Recognition of a Flammeovirga arsenate reductase by a nanobody

The target was an arsenate reductase from Flammeovirga, or possibly one domain of it.

Target sequence: MTLSDENPMKTVFIYDSTSTSQVVLLAEVKTKTKVKTVVLNHSNLTVKLLNELVRKMQSGAACMLINENSPWYRCFSNDINEMSESVLIQTLTEYPSLLKTPIVVHEDEVLIDPTIEHIFDVYEDMYV

Starting nanobody sequence: EVQLVESGGGLVQAGGSLRLSCVASGINISKSDLAWYRQPPGNERDWVATIMGTKTAYADSVKGRFTVSRDNAKNTLYLQMNSLEPEDTATYYCWDDRHRIWGQGTLVTVSS

Here is the predicted structure of the unmutated complex.
């Protein structure tokens, strides 16, 4: 799975389909613009995708993708602080529930867990 | 087909104990990261406990009272619940994070 720009106006929505709030948010975004969806699972969450995300992020740090409020984080907390960037990326592919979601990508802008207002304010041209 | 089936729920008095089981079929849970959640009546589903390899973690409300474990030979996840309180009343669900599937749930009612 990649963030390819096959359609330069394309928005990518990476989300947890088991989360009702994220499904509702996706539905709201779809009323305004065309969206490519990436459902959170082991098949879709690849090293290539995560490296592309980190490269687009202003921080450039994979640790910013970690959901520290996740119950799964409690099993890793000390280990995560000691991991290199490449080990963090690999860990996220193995444990998708550690990833902060939803993630909205438009061109080179990455928003992590945004509100609908934030999405549309930042991405002025998110429409068909 | 692929499913997780919980059992062991029932009515128990405060201070009592129950052991919940979650048996998997159609998948092998030995490499999975597994969790228990619960849904109190009229409320949202809350995390209870997680087992990842040799690591375990618990919600603060159950720590010291509940123990999660698994038996890979039986393809089964367990939750030992001790010192039960009325606030533990809920439908308990198991979750397999690798396969991203829920069990069907088992009701636990703790009477005062």
């Amino acid at each position: 799975m990649t963030l390819s720009d096959e359609n330069p106006m394309k928005t990518v929505f990476i989300y947890d389909s088991t989360s009702t709030s994220q499904v509702v948010l996706l539905a709201e975004v779809k009323t305004k613009t065309k969206v490519k969806t990436v459902v959170l699972n082991h098949s879709n969450l690849t090293v290539k995708l995560l490296n592309e995300l980190v490269r687009k992020m202003q921080s450039g740090a994979a640790c910013m993708l970690i959901n520290e409020n996740s119950p799964w984080y409690r099993c890793f907390s000390n280990d995560i602080n000691e991991m290199s960037e490449s080990v963090l990326i690999q860990t996220l592919t193995e444990y998708p529930s550690l990833l902060k979601t939803p993630i909205v990508v438009h061109e080179d802008e990455v928003l992590i867990d945004p509100t609908i207002e934030h999405i549309f304010d930042v991405y002025e041209d998110m429409y068909v | 087909e692929v499913q997780l089936v919980e059992s062991g729920g029932g009515l128990v008095q405060a201070g009592g104990s129950l052991r919940l089981s979650c048996v998997a079929s159609g998948i092998n849970i030995s490499k999975s990261d597994l969790a228990w959640y619960r849904q109190p009546p009229g409320n949202e589903r809350d995390w209870v406990a997680t087992i990842m390899g040799t690591k375990t973690a618990y919600a603060d409300s159950v720590k010291g009272r509940f123990t999660v474990s698994r038996d890979n030979a039986k393809n089964t996840l367990y939750l030992q619940m001790n010192s039960l309180e009325p606030e533990d009343t809920a439908t308990y669900y198991c979750w397999d994070d690798r396969h991203r599937i829920w069990g069907q749930g088992t009701l636990v009612t703790v009477s005062s």

The site was largely helical. It offered the aromatic target residues Trp72, Phe76 and Tyr95, together with polar groups including Asp16, His42, Arg74, Asp79 and Ser97. Numbering ran sequentially along each chain, without an antibody scheme.

All structures and effects came from computation, and none from experiment. Each round mutated the nanobody and compared it with the template, the best design up to that point.

1. The first round combined Leu34Val in CDR1 with Arg100Gln in CDR3. Leu34 had grazed target Trp72, while Arg100 had formed a salt bridge with target Asp16 and a hydrogen bond with Ser97. The pair likely disfavored complex formation. No reliable binding mode emerged, so contacts could not explain the decline.

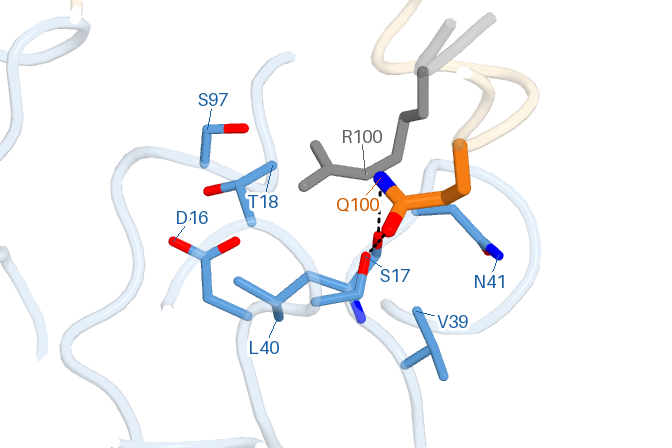
Arg100Gln near target Asp16 and Ser97, with the old side chain gray, the new one orange and target residues blue. Only one of the repeated predictions is pictured each time, with dashes for its possible hydrogen bonds; the text follows the consensus of the predictions, so the two can differ.

2. Met52Trp and Ala57Leu altered CDR2. Met52 had rested on target Trp72, Cys75, Phe76 and Tyr95, and Ala57 on Arg74. Predicted affinity was compromised. The variant could not be placed with confidence; two enlarged side chains may have crowded this face.

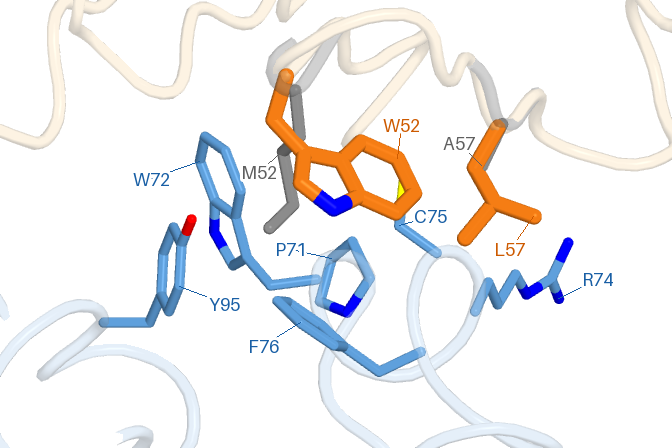
Met52Trp and Ala57Leu, overlaid on the template pose, near target Trp72, Arg74 and Tyr95.

3. Lys55Arg accompanied Arg100Gln. CDR2 Lys55 had touched target Cys75 and paired with Asp79, while Arg100 had engaged Asp16 and Ser97. The combination was predicted to be affinity-reducing. Its orientation was uncertain, and although Gln100 recurred from round 1, neither mutation was isolated.

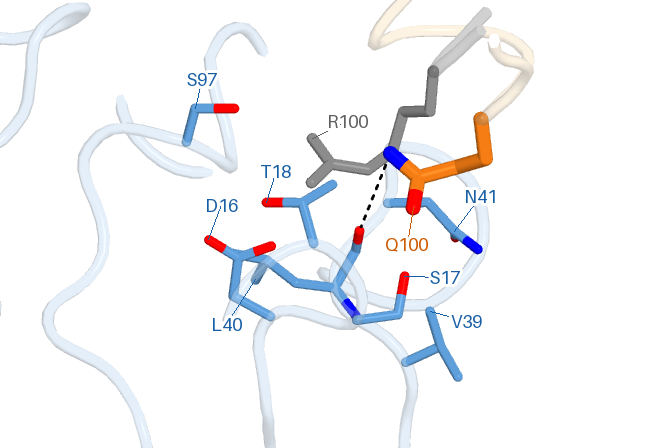
Arg100Gln near target Asp16, Asn41 and Ser97.

4. Asp97Glu and Arg100Met changed CDR3. Asp97 had contacted target Trp72 and hydrogen-bonded to Ser97; Arg100 had bound Asp16 and Ser97. The pair likely favored complex formation strongly and became the template. Glu97 hydrogen-bonded to target Trp72 and to both the side chain and backbone of Ser97, and also lay against Tyr95 and Pro96. Met100 settled on target Asp16, Leu40, Asn41, Pro96 and Ser97, and Arg98 gained hydrogen bonds to target His42. The carboxylate's longer reach and the new packing probably outweighed the lost salt bridges of Arg100 and Lys55.

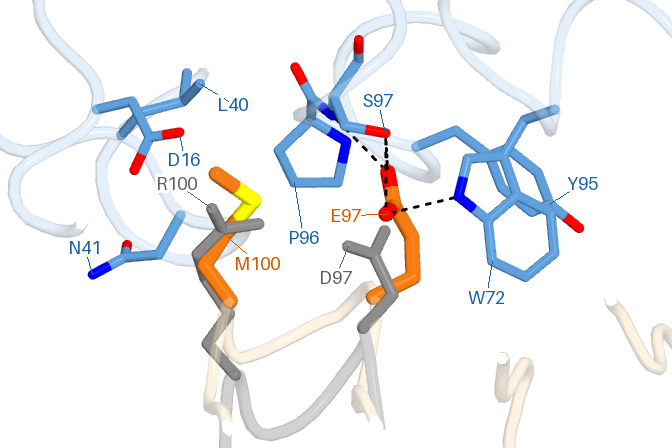
Asp97Glu and Arg100Met among target Leu40, Trp72, Pro96 and Ser97.

5. Leu34Met joined Arg98Thr in CDR3. Leu34 had skimmed target Trp72, while Arg98 had packed against and hydrogen-bonded to target His42. Modelled affinity fell. Met34 remained peripheral and Thr98 kept only a backbone hydrogen bond, suggesting that the long arginine side chain had contributed.

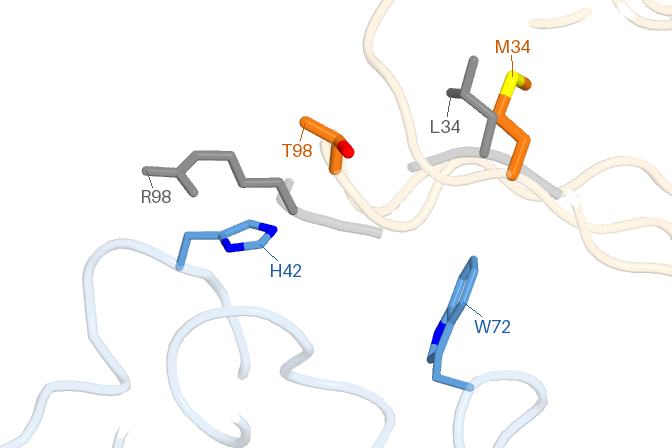
Arg98Thr and Leu34Met with target His42 and Trp72.

6. Asp33Leu in CDR1 was paired with Glu97Arg. Asp33 had touched target Trp72 and hydrogen-bonded to Tyr95, while Glu97 had bonded to Trp72 and Ser97. The prediction was strongly affinity-reducing. No dependable complex formed in the model, perhaps because arginine could not accept the hydrogen bonds that glutamate had.

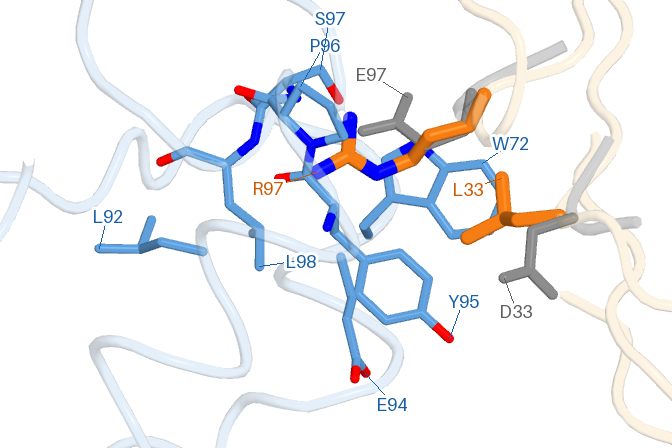
Glu97Arg and Asp33Leu, overlaid on the template pose, near target Trp72, Tyr95 and Ser97.

7. Asp33Pro came with Ala59Asp in CDR2. Asp33 had met target Trp72 and Tyr95; Ala59 had no consistent partner. These mutations likely favored complex formation by a wide margin and entered the template. Pro33 gave up the hydrogen bond but stayed against both aromatics, which plausibly suited its nonpolar ring. Asp59 made no lasting contact, though a contribution could not be excluded. Elsewhere, Arg98 gained a salt bridge with target Glu94, and nanobody Trp95 reached target Thr18.

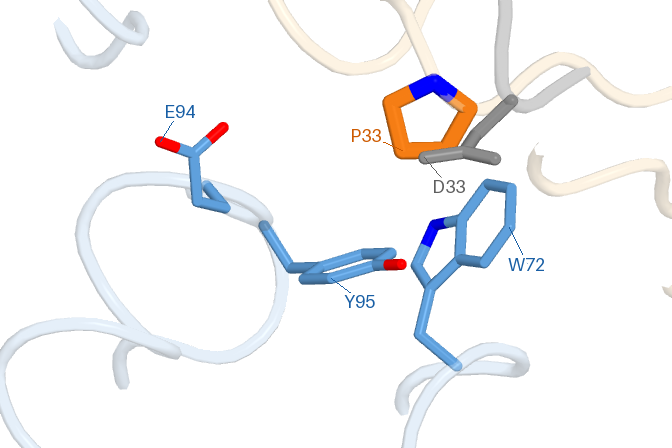
Asp33Pro beside target Trp72 and Tyr95.

8. Leu34Ile and Glu97Gln replaced a marginal contact with target Trp72 and the carboxylate that bonded to Trp72 and Ser97. Predicted affinity was severely compromised. Ile34 stayed marginal. Gln97 retained its packing and bonded to target Ser97 and the Tyr95 backbone, but the Trp72 hydrogen bond disappeared, as did the salt bridge from Arg98 to target Glu94. An amide seemed a poor substitute for the carboxylate.

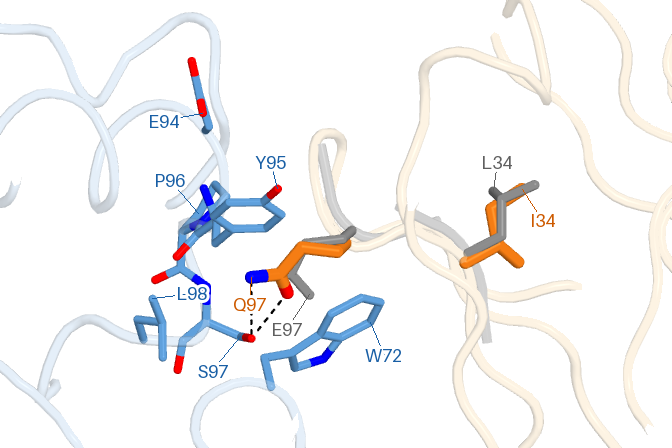
Glu97Gln and Leu34Ile near target Trp72, Tyr95 and Ser97.

9. Thr50Val and Met52Pro altered CDR2. Thr50 had touched target Trp72, and Met52 had touched Trp72, Cys75 and Tyr95. The pair was predicted to be affinity-enhancing and was carried into the template. Val50 covered target Pro71, Trp72 and Phe76, while Pro52 met Trp72, Phe76 and Tyr95. Framework Asp46 gained a salt bridge with target Arg74, and nanobody Trp47 and Ala57 reached Cys75. Compact nonpolar groups apparently fitted this aromatic surface closely.

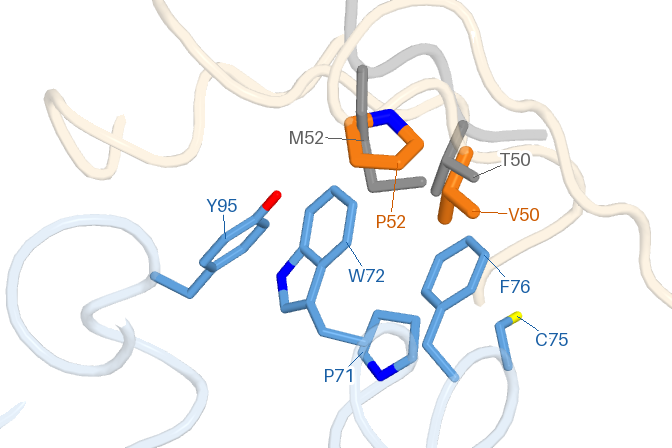
Thr50Val and Met52Pro near target Pro71, Trp72, Phe76 and Tyr95.

10. Pro52Asp was combined with Arg98Glu. Pro52 had lain against the target's three aromatics, and Arg98 had engaged target His42 and Glu94. The mutations likely disfavored complex formation. Asp52 hydrogen-bonded to target Tyr95 but left Trp72 and Phe76, and Glu98 kept only a backbone bond to His42. Lost packing and a like charge near Glu94 were both plausible causes.

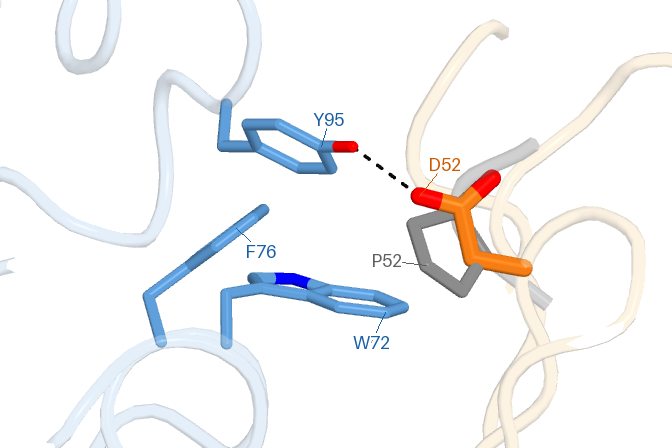
Pro52Asp near target Trp72, Phe76 and Tyr95.

11. Pro52Lys and Arg98Leu replaced the same partners of the target's aromatics and of His42 and Glu94. Computed affinity declined. Lys52 scarcely reached target Tyr95, while Leu98 retained the backbone bond and packing but could form no salt bridge. Neither charge appeared to suit position 52.

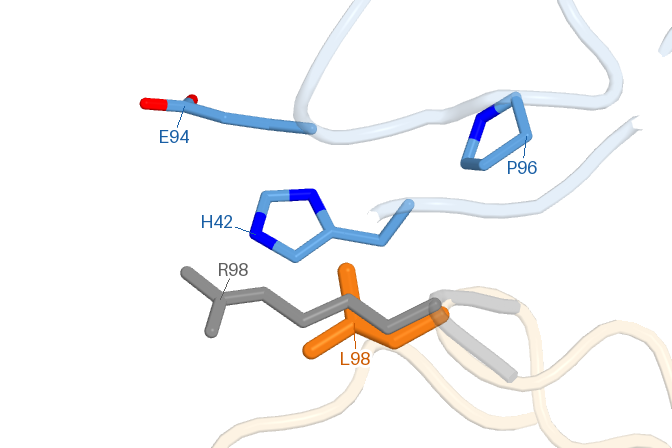
Arg98Leu near target His42 and Glu94.

12. Glu97Arg and Arg98Asn changed the CDR3 neighbors that had bound target Trp72 and Ser97, and His42 and Glu94, respectively. The prediction was sharply affinity-reducing. As in round 6, a variant carrying Arg97 had no credible docking geometry, possibly because of the charge reversal.

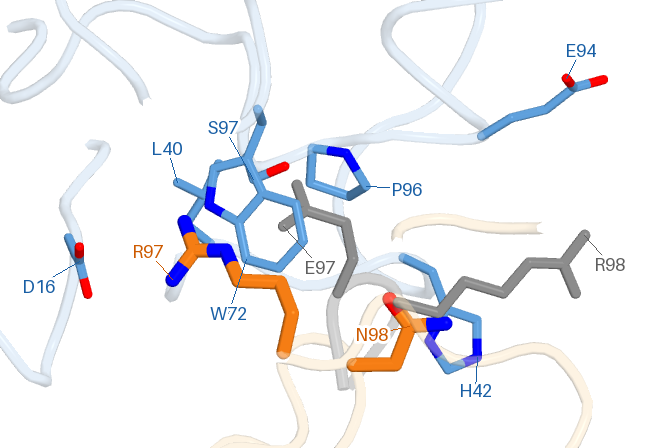
Glu97Arg and Arg98Asn near target His42, Trp72, Glu94 and Ser97.

13. Pro52Leu accompanied Arg98Lys. Pro52 had contacted target Trp72, Phe76 and Tyr95, and Arg98 had contacted His42 and Glu94. The pair likely disfavored complex formation strongly. The nanobody shifted, Leu52 traded target Trp72 for Cys75, and the salt bridges to target Glu94 and Arg74 vanished. Preserving nonpolar character and positive charge seemed insufficient without the original shapes.

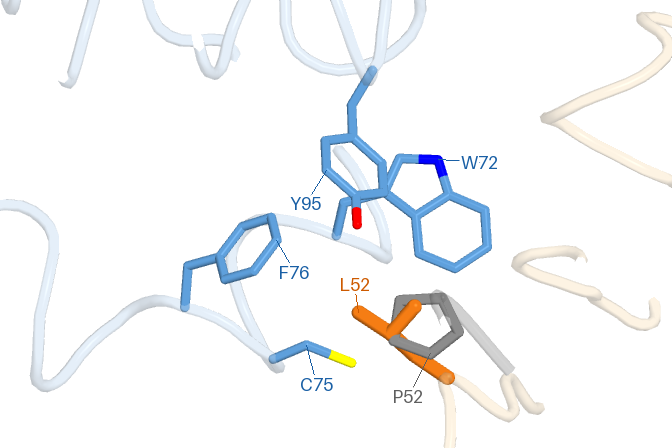
Pro52Leu near target Trp72, Cys75, Phe76 and Tyr95.

14. Val50Tyr was paired with Glu97Gln. Val50 had nestled against target Pro71, Trp72 and Phe76, while Glu97 had bonded to Trp72 and Ser97. Predicted affinity dropped steeply. The binding mode was unresolved; tyrosine's bulk may have added to the loss of the carboxylate.

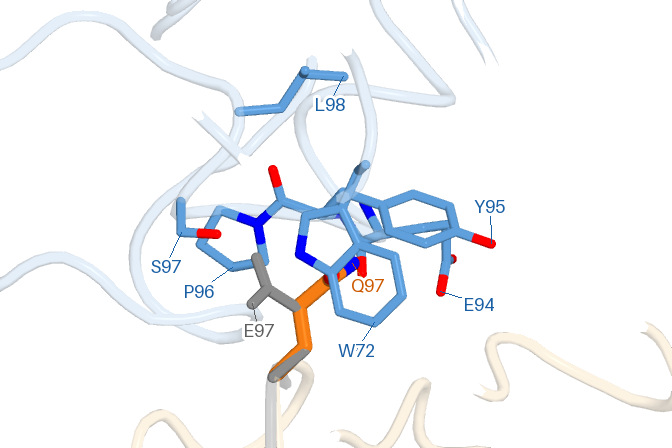
Glu97Gln, overlaid on the template pose, near target Trp72 and Ser97.

15. Leu34Ile and Pro52Leu replaced a glancing contact with target Trp72 and a broader one with all three aromatics. The combination was predicted to be strongly affinity-reducing. Ile34 added nothing, Leu52 touched only target Tyr95, and Val50 lost target Phe76. Leucine again appeared to fit less well than proline, although Ile34 had also featured in round 8's decline.

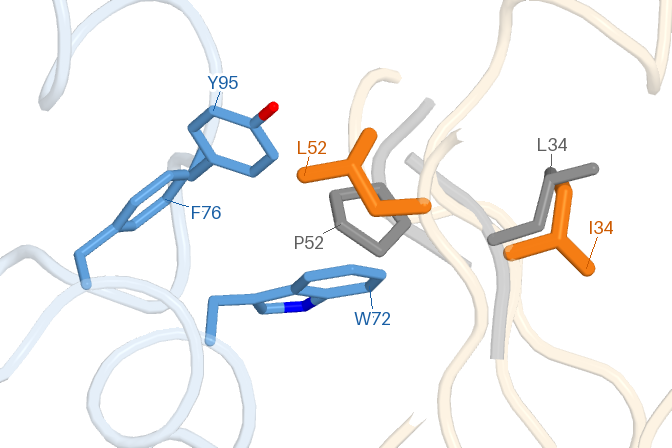
Pro52Leu and Leu34Ile near target Trp72, Phe76 and Tyr95.

16. Glu97Val joined His99Ser in CDR3. Glu97 had hydrogen-bonded to target Trp72 and Ser97, whereas His99 had only brushed Asn41. The pair likely disfavored complex formation to a large degree. Ser99 remained peripheral, and Val97 touched target Trp72 and Tyr95 without hydrogen bonding, suggesting that packing alone was inadequate there.

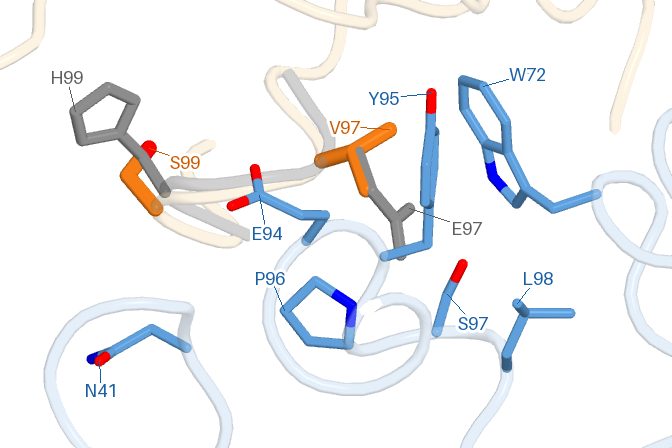
Glu97Val and His99Ser near target Asn41, Trp72 and Ser97.

17. Ala57Trp in CDR2 came with Trp95Asp in CDR3. Ala57 had rested on target Cys75 and Phe76, and nanobody Trp95 on target Thr18. Modelled affinity was greatly compromised. Trp57 kept only Cys75, Asp95 hardly met target Trp72, and Asp46 lost its salt bridge. Added bulk at one position and a lost ring at the other could each have loosened the fit.

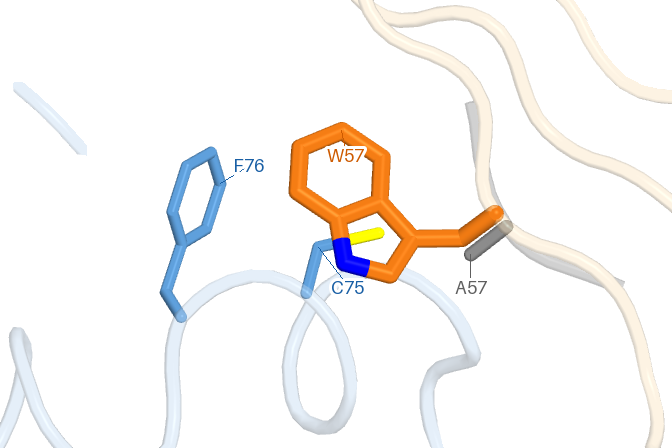
Ala57Trp beside target Cys75 and Phe76.

18. Glu97Ser and Arg98Lys replaced the partners of target Trp72 and Ser97, and of His42 and Glu94. The prediction was markedly affinity-reducing. The nanobody moved, Ser97 on its CDR3 only grazed target Trp72, and Lys98 merely rested on His42. Serine was probably too short to sustain the hydrogen bonds.

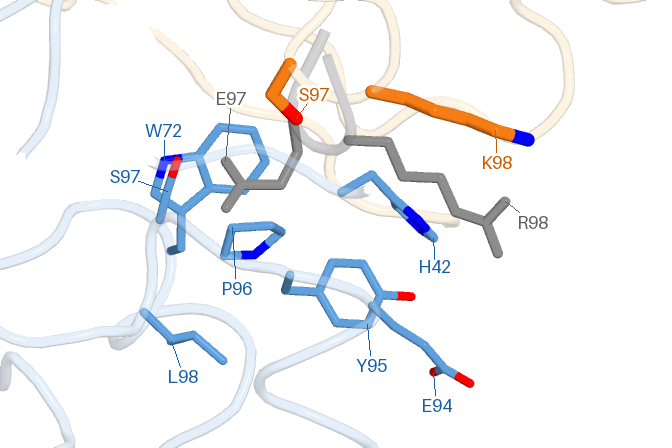
Glu97Ser and Arg98Lys near target His42, Trp72, Glu94 and Ser97.

The best design was the round 9 template, carrying Asp33Pro, Thr50Val, Met52Pro, Ala59Asp, Asp97Glu and Arg100Met. Its interface was modelled with confidence, and it was predicted to bind far better than the starting nanobody.

Final nanobody sequence: EVQLVESGGGLVQAGGSLRLSCVASGINISKSPLAWYRQPPGNERDWVAVIPGTKTAYDDSVKGRFTVSRDNAKNTLYLQMNSLEPEDTATYYCWDERHMIWGQGTLVTVSS

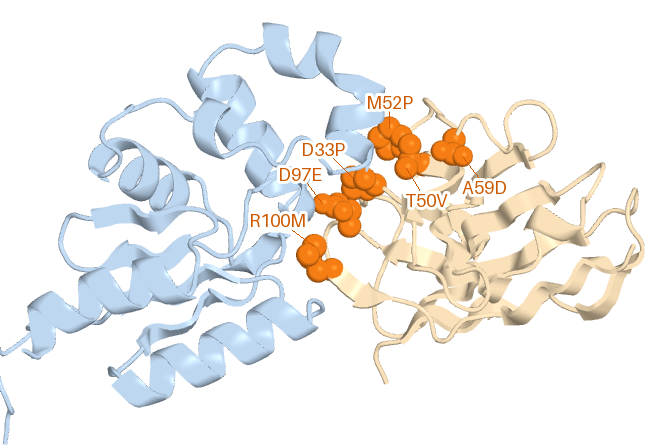
The final complex, with the target pale blue, the nanobody pale orange and side chains that differ from the start as orange spheres.

Although mutations were only assessed in pairs, the predictions favored a consistent chemistry. The target's Trp72, Phe76 and Tyr95 surface preferred compact nonpolar side chains: Pro33, Val50 and Pro52, with a small Ala57 alongside. In CDR3, Glu97 supplied a carboxylate long enough to bond to target Trp72 and Ser97, Arg98 linked target His42 and Glu94, and Met100 packed around target Leu40 and Pro96. At the edges, nanobody Trp47 covered target Pro71 and Cys75, Trp95 and Trp102 met target Thr18, and Asp46 and Lys55 paired with target Arg74 and Asp79. The predictions argued against bulky residues at nanobody positions 50 and 57, against charge, leucine or tryptophan at 52, against glutamine at 100, and against replacing Leu34, Trp95, Glu97 or Arg98, even where the substitution looked conservative.